# Side-chain changes in a minibinder against a SnoaL-like domain-containing protein

An isoleucine on a surface helix of the target, a SnoaL-like domain-containing protein, lay at the centre of the site covered by a 64-residue minibinder. All structures and binding outcomes described here were computed rather than measured.

Target sequence: MTTTATPVLARWFEYMDSDDPDRVLTMITDDFVMSVQFSRGGGASTEFVGDRAALIGYLAQREKSTLVHHLDAGAVVDGHELVLGRTTRDGAFEASFNASAQVDADGRVRRLLIARTPELSFAR

Starting binder: SDFDRLFDRLMARFDRQVPDSTEDDRAVKAFIEKNRDPYRGLSPEQLERLFENYKNVLRRLKER

Folding the sequences together gives this model.
């Protein structure tokens, strides 16, 4: 197993990409809040903000897919994990994303911010 | 609207089928009632499947 700069977010996306993504519910604090922003291109975007119930709702909406999160770069700053990444679907680029996680002393996520867009790639 | 009538029927069924035995049960019901708009693009079949998926996640959490 390769150690990464952002082990909590690495596990988060490992679970999310797996056959049992519900495991992310074991990784959050009682006061967890998340914000996920989706750009679809062409000026269209949405924002989803929620707590544990919203995360359960996000899990319920998911369809099994070939989407994979790749964590291209990461850093830890003052108890926050920061990730620059991309997603692929069937091996083809789908979107760039960034993620920031505030992590508590037990390694659980208290706050999670994800922004995603298909309109910008950091890869060559 | 046709969506709102279907949603209300499925929500009422979900409420009967999921006892409020855990905090997750109550919180998810409240979330679904407050946040129907994201689901307006779903077909009736997709919407029914969504409510079934909610039941399955809640059941799996109780089994952990």
């Amino acid at each position: 197993m390769t150690t990464t700069a952002t082990p909590v977010l690495a596990r988060w996306f490992e679970y999310m990409d797996s056959d049992d993504p519900d495991r992310v519910l074991t990784m959050i604090t009682d006061d967890f809040v998340m914000s996920v922003q989706f750009s679809r291109g062409g000026g269209a975007s949405t924002e989803f903000v929620g707590d544990r119930a919203a995360l359960i709702g996000y899990l319920a909406q998911r369809e099994k897919s070939t989407l994979v999160h790749h964590l291209d770069a990461g850093a830890v700053v003052d108890g926050h994990e920061l990730v620059l990444g991309r997603t692929t679907r069937d091996g083809a680029f789908e979107a760039s994303f960034n993620a920031s996680a505030q992590v508590d002393a037990d390694g659980r996520v208290r706050r999670l911010l994800i922004a995603r867009t298909p309109e910008l790639s950091f890869a060559r | 609207s046709d969506f709102d009538r279907l949603f209300d029927r499925l929500m009422a069924r979900f409420d009967r089928q999921v006892p409020d035995s855990t905090e997750d049960d109550r919180a998810v019901k409240a979330f679904i009632e407050k946040n129907r708009d994201p689901y307006r693009g779903l077909s009736p079949e997709q919407l029914e499947r969504l409510f079934e998926n909610y039941k399955n996640v809640l059941r799996r959490l109780k089994e952990r």

Each round changed one binder residue in the baseline, meaning the best design up to that point.

## 1. Y54→W

Binder Y54, in helix 4, rested against target I56, G57 and A60. The Y54→W mutant looked like a large step backward in predicted binding. No reliable complex was obtained, suggesting that the indole was too bulky to sit so close to the target helix.

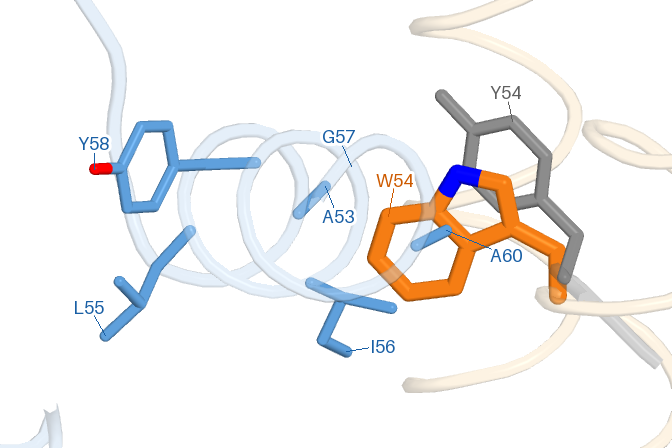
Y54→W overlaid on the baseline pose near target I56, G57 and A60, with the old side chain gray, the new one orange and target residues blue. The close-ups each come from a single predicted structure, whose polar contacts are dashed; a bond that most other predictions lack is treated as absent in the text.

## 2. Y54→F

Y54→F removed the hydroxyl from the same ring over target I56, G57 and A60. In summary, it was a predicted setback. Phenylalanine kept those neighbours and binder Y39 gained contact with target F48, so the contacts did not explain the loss.

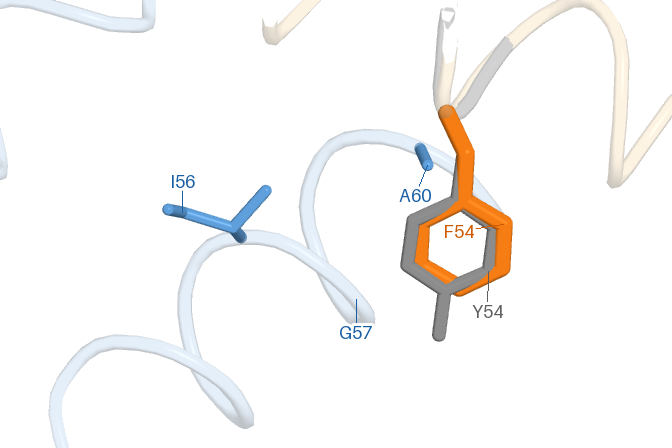
Y54→F beside target I56, G57 and A60, with the old binder overlaid on the new pose.

## 3. D24→Q

Binder D24, in helix 2, formed a salt bridge with target R52 and touched target I56. With D24→Q, the complex was predicted to form far less readily. The binder could not be placed with confidence, plausibly because a neutral amide cannot balance the arginine's charge.

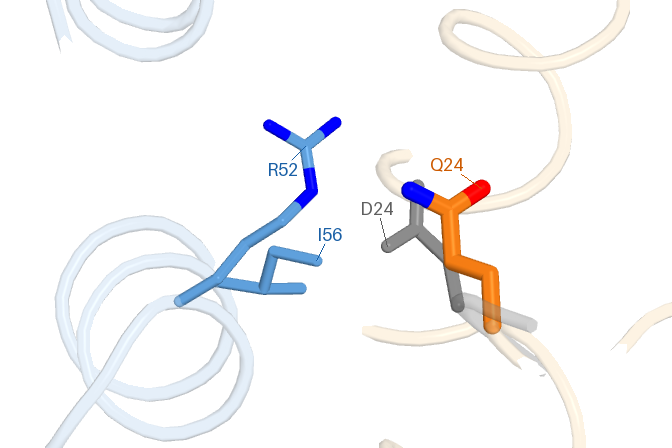
D24→Q overlaid on the baseline pose near target R52 and I56.

## 4. D24→M

D24→M replaced the same aspartate, beside target R52 and I56, with a nonpolar side chain. The variant ranked far below the baseline in predicted binding. Again no dependable pose emerged, suggesting that hydrophobic surface could not substitute for the carboxylate.

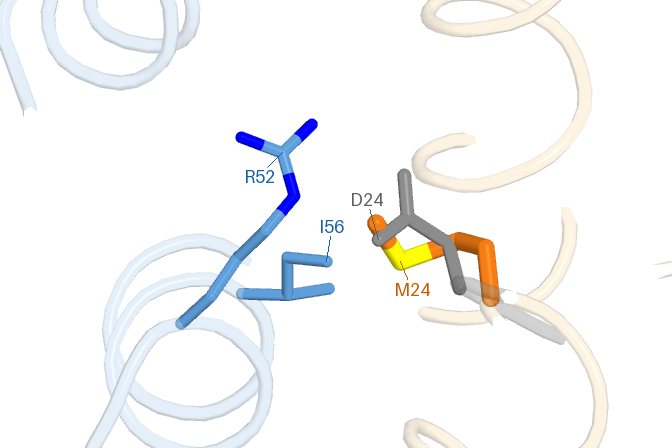
D24→M overlaid on the baseline pose near target R52 and I56.

## 5. R64→P

The binder's C-terminal R64 formed a salt bridge with target D20. In the predictions, R64→P seemed to hurt binding severely. The binder's placement became uncertain, perhaps because it had lost a positive charge facing an acidic patch.

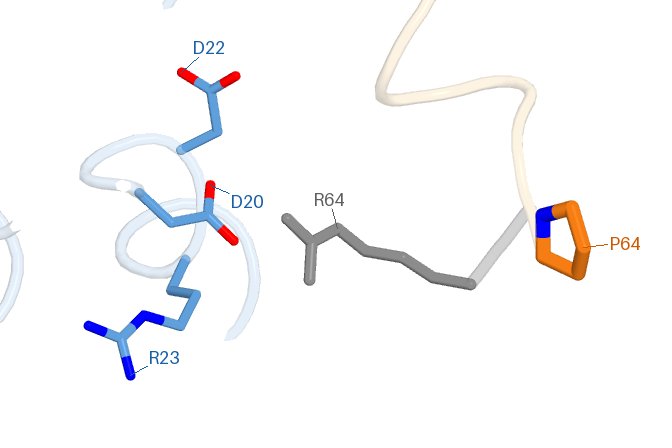
R64→P with target D20, D22 and R23.

## 6. N53→W

Binder N53, in helix 4, lay against target A60 and hydrogen-bonded to its backbone. Relative to the baseline, N53→W was predicted to be highly detrimental. No convincing complex resulted; tryptophan probably both lost the hydrogen bond and crowded the target backbone.

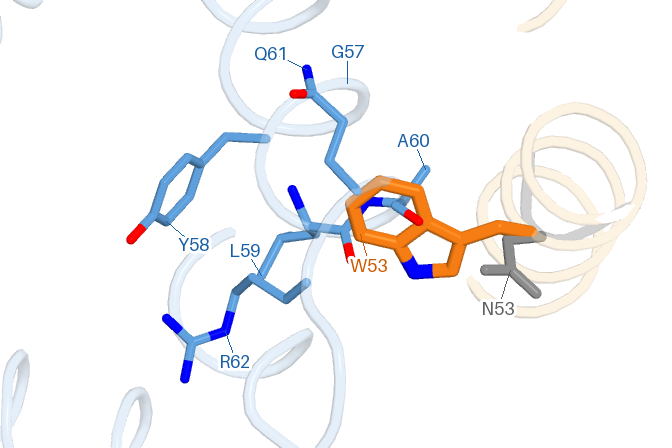
N53→W overlaid on the baseline pose near target L59, A60 and Q61.

## 7. F31→Y

Binder F31, in helix 2, contacted target F48, A53 and A54. The F31→Y mutant looked like a large improvement in predicted binding and became the baseline. Tyrosine stayed on the alanines but lost contact with target F48. Its hydroxyl may have suited a partly exposed position, although no new contact accounted for the gain.

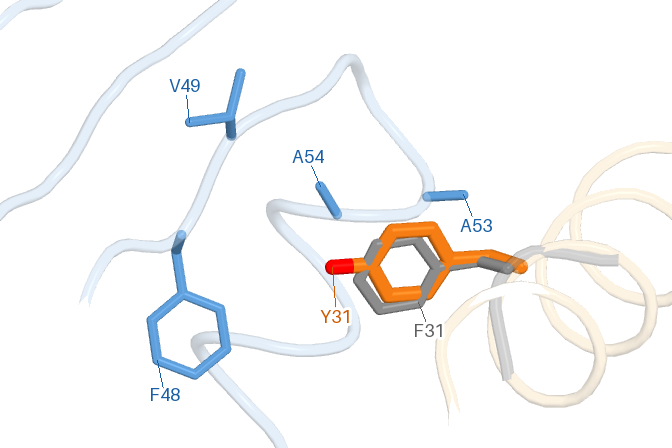
F31→Y with target F48, V49, A53 and A54.

## 8. A27→V

Binder A27, in helix 2, only grazed target A53. The computed verdict on A27→V was a major setback. Valine made fuller contact with that alanine, but its branched side chain may have wedged the surfaces apart, and it favors helices less than alanine does.

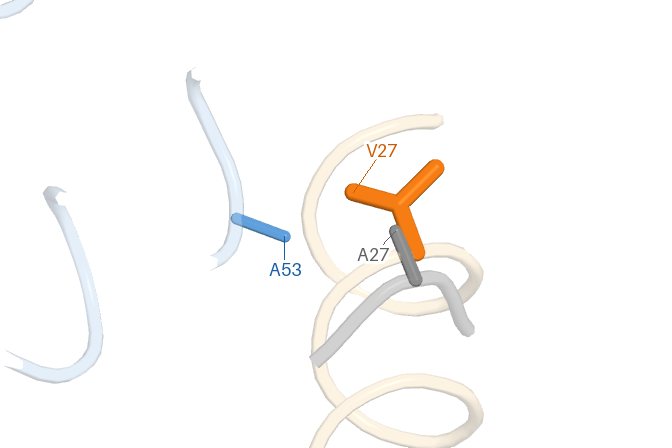
A27→V with target A53.

## 9. R64→V

R64→V replaced the terminal arginine that paired with target D20. After this change, the complex was expected to form much less readily. Valine found no lasting contact with the target and, like proline, offered no positive charge, the likely cause of both losses.

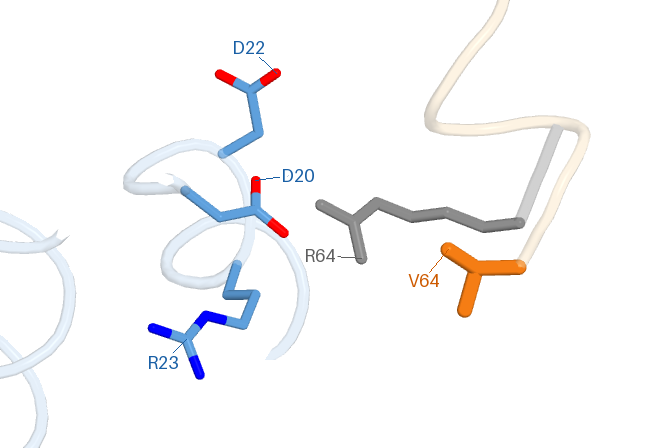
R64→V with target D20, D22 and R23.

## 10. R60→E

Binder R60, in helix 4, formed a salt bridge with target D22. With R60→E, predicted binding ranked below the baseline. The glutamate sat near target D20 and D22, presumably turning attraction into repulsion.

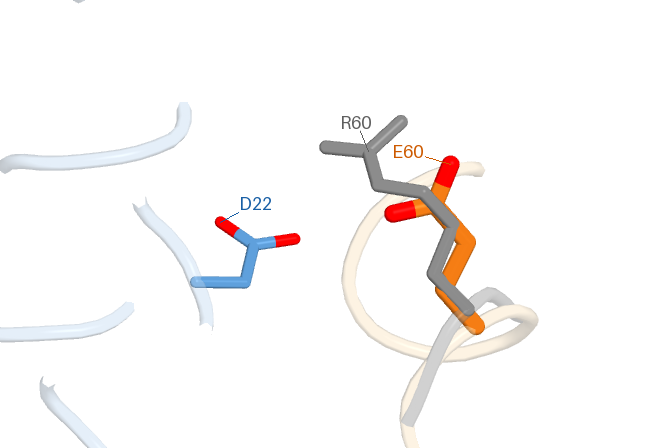
R60→E with target D22.

## 11. L50→F

Binder L50, in helix 4, nestled against target A60 and Q61. L50→F appeared to weaken modelled binding greatly. Phenylalanine retained only target Q61, suggesting that a rigid ring could not fit against the alanine as leucine had.

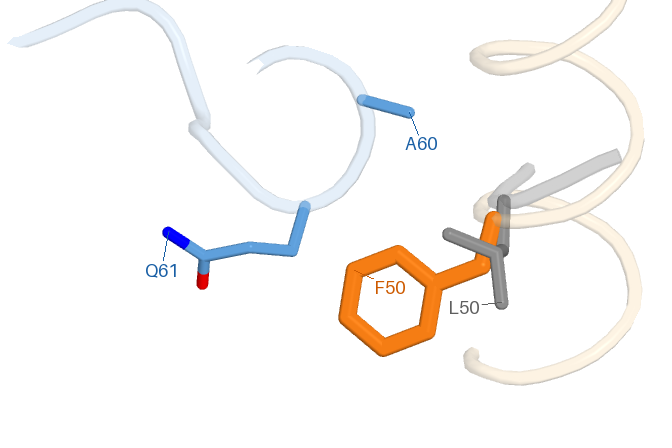
L50→F with target A60 and Q61.

## 12. V57→I

Binder V57, in helix 4, touched target I56 and A60. V57→I was predicted to be beneficial relative to the baseline and was carried forward. Isoleucine contacted target D22, L59 and A60, while it and binder D24 and L61 all lost contact with target I56. The wider reach given by the extra carbon apparently outweighed those losses.

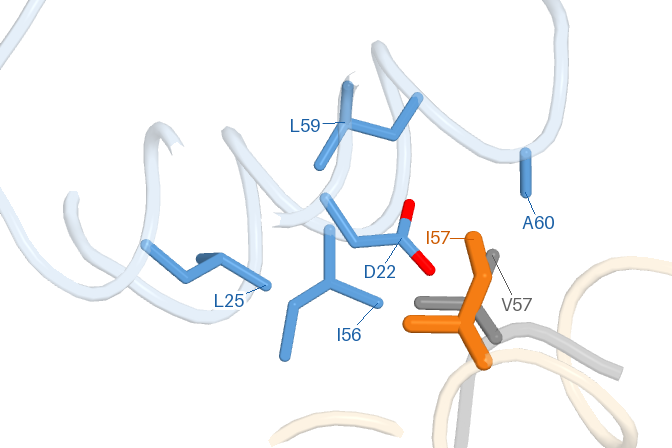
V57→I with target D22, L25, I56, L59 and A60.

## 13. S21→E

Binder S21 lay in a loop with no persistent target contact. In predicted binding, S21→E looked like a wash, and serine was retained. Glutamate did not engage the target either, probably because this position faced solvent.

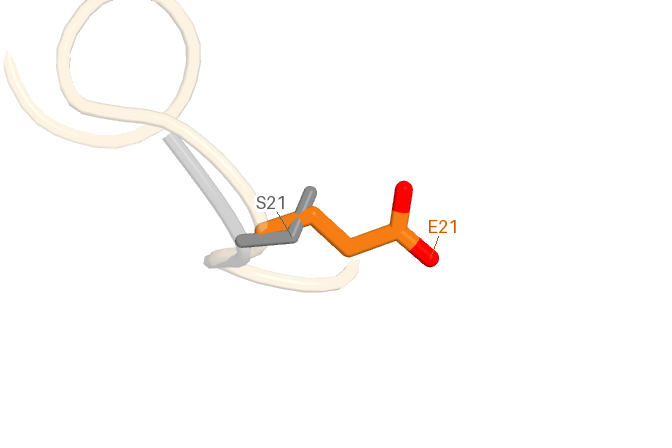
S21→E, with no target residue near enough to be drawn.

## 14. Y54→M

Y54→M exchanged the helix 4 ring over target I56, G57 and A60 for a flexible thioether. The computed result was an improvement, and the change joined the baseline. Methionine touched only target A60, but binder P38 now met target F48, and binder Y39 settled against target G57 and hydrogen-bonded to its backbone. The slimmer side chain may have made room for helix 3, as none of the aromatic rings could.

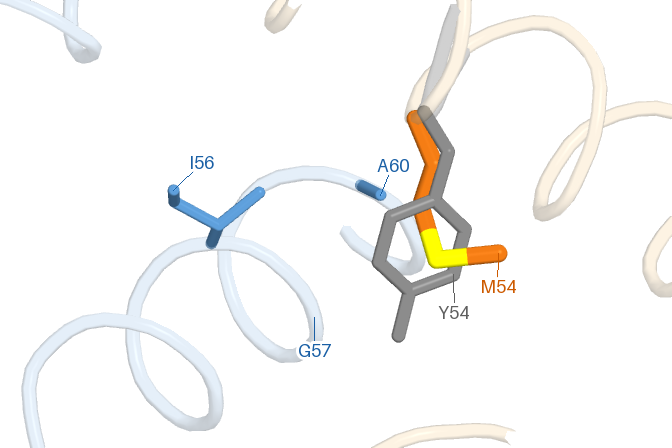
Y54→M with target I56, G57 and A60.

## 15. P38→Q

Binder P38, in helix 3, leaned on target F48. With P38→Q, the complex was predicted to form less readily. Glutamine made no stable contact, and binder Y39 lost target F48 and G57, including the hydrogen bond. Proline's rigid ring probably helped to position its neighbour.

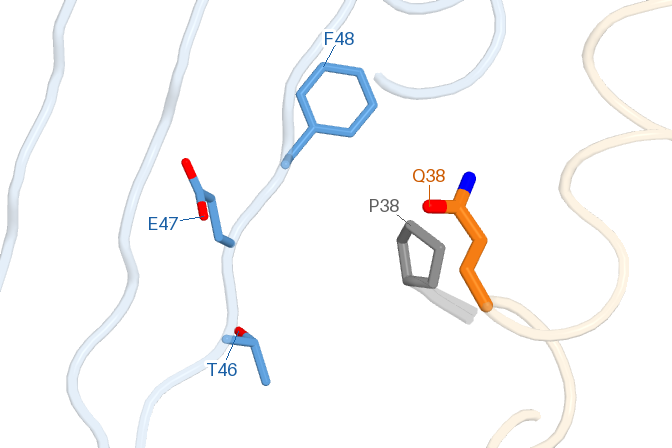
P38→Q with target T46, E47 and F48.

## 16. Y39→R

Binder Y39, in helix 3, contacted target F48, G57 and Q61 and hydrogen-bonded to the glycine's backbone. With Y39→R, the design fell far below the baseline in predicted binding. No trustworthy pose was found. Arginine can donate hydrogen bonds, but it presumably could not reproduce the ring's fit.

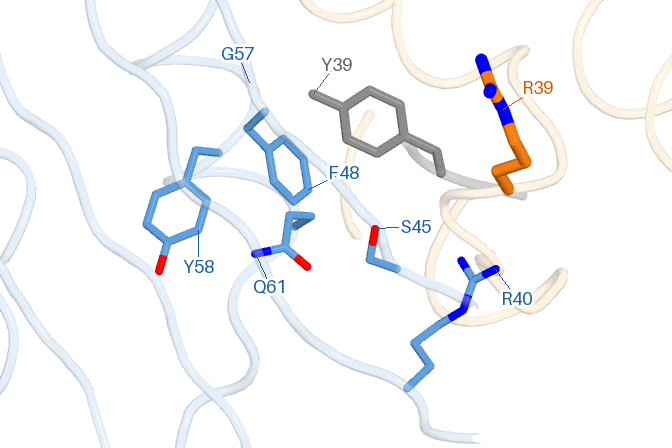
Y39→R overlaid on the baseline pose near target F48, G57 and Q61.

## 17. R64→K

R64→K put another basic residue in place of the arginine paired with target D20. The change seemed not to matter for predicted binding, and arginine stayed. Lysine held no steady salt bridge, so the contrast with proline and valine suggested that nearby positive charge mattered more than a fixed pairing.

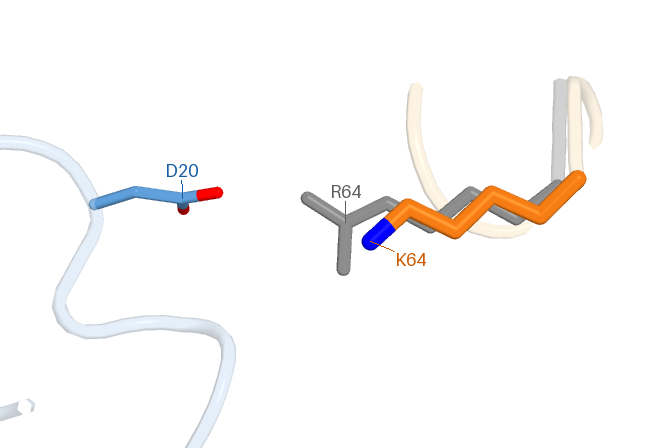
R64→K with target D20.

## What this target wants from a binder

The best design carried F31→Y + V57→I + Y54→M. It ranked far above the start in predicted binding, with a confidently modelled interface.

Final binder: SDFDRLFDRLMARFDRQVPDSTEDDRAVKAYIEKNRDPYRGLSPEQLERLFENMKNILRRLKER

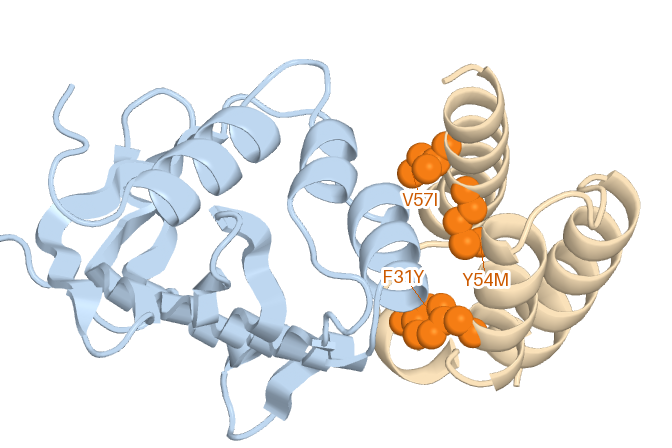
The final complex, with the target pale blue, the binder pale orange and the side chains that differ from the start as orange spheres.

The predictions favored closely fitted side chains along the target helix. Binder V28 and Y31 together covered target A53, A54 and I56, with tyrosine preferred to phenylalanine. The nonaromatic binder residues L50, M54 and I57 surrounded target A60, while binder L61 met target L25. Binder N53 and Y39 supplied hydrogen bonds to the target backbone, the tyrosine apparently supported by the adjacent proline.

Around this core, the predictions favored complementary charge: an acid at binder position 24 for target R52, and basic residues at 60 and 64 for target D22 and D20. Binder R49 paired with target E63 but was never varied. The changes to avoid, by these predictions, were removing or reversing the tested charges, adding bulk at binder positions 27, 50, 53 or 54, and giving up the rings of binder P38 and Y39.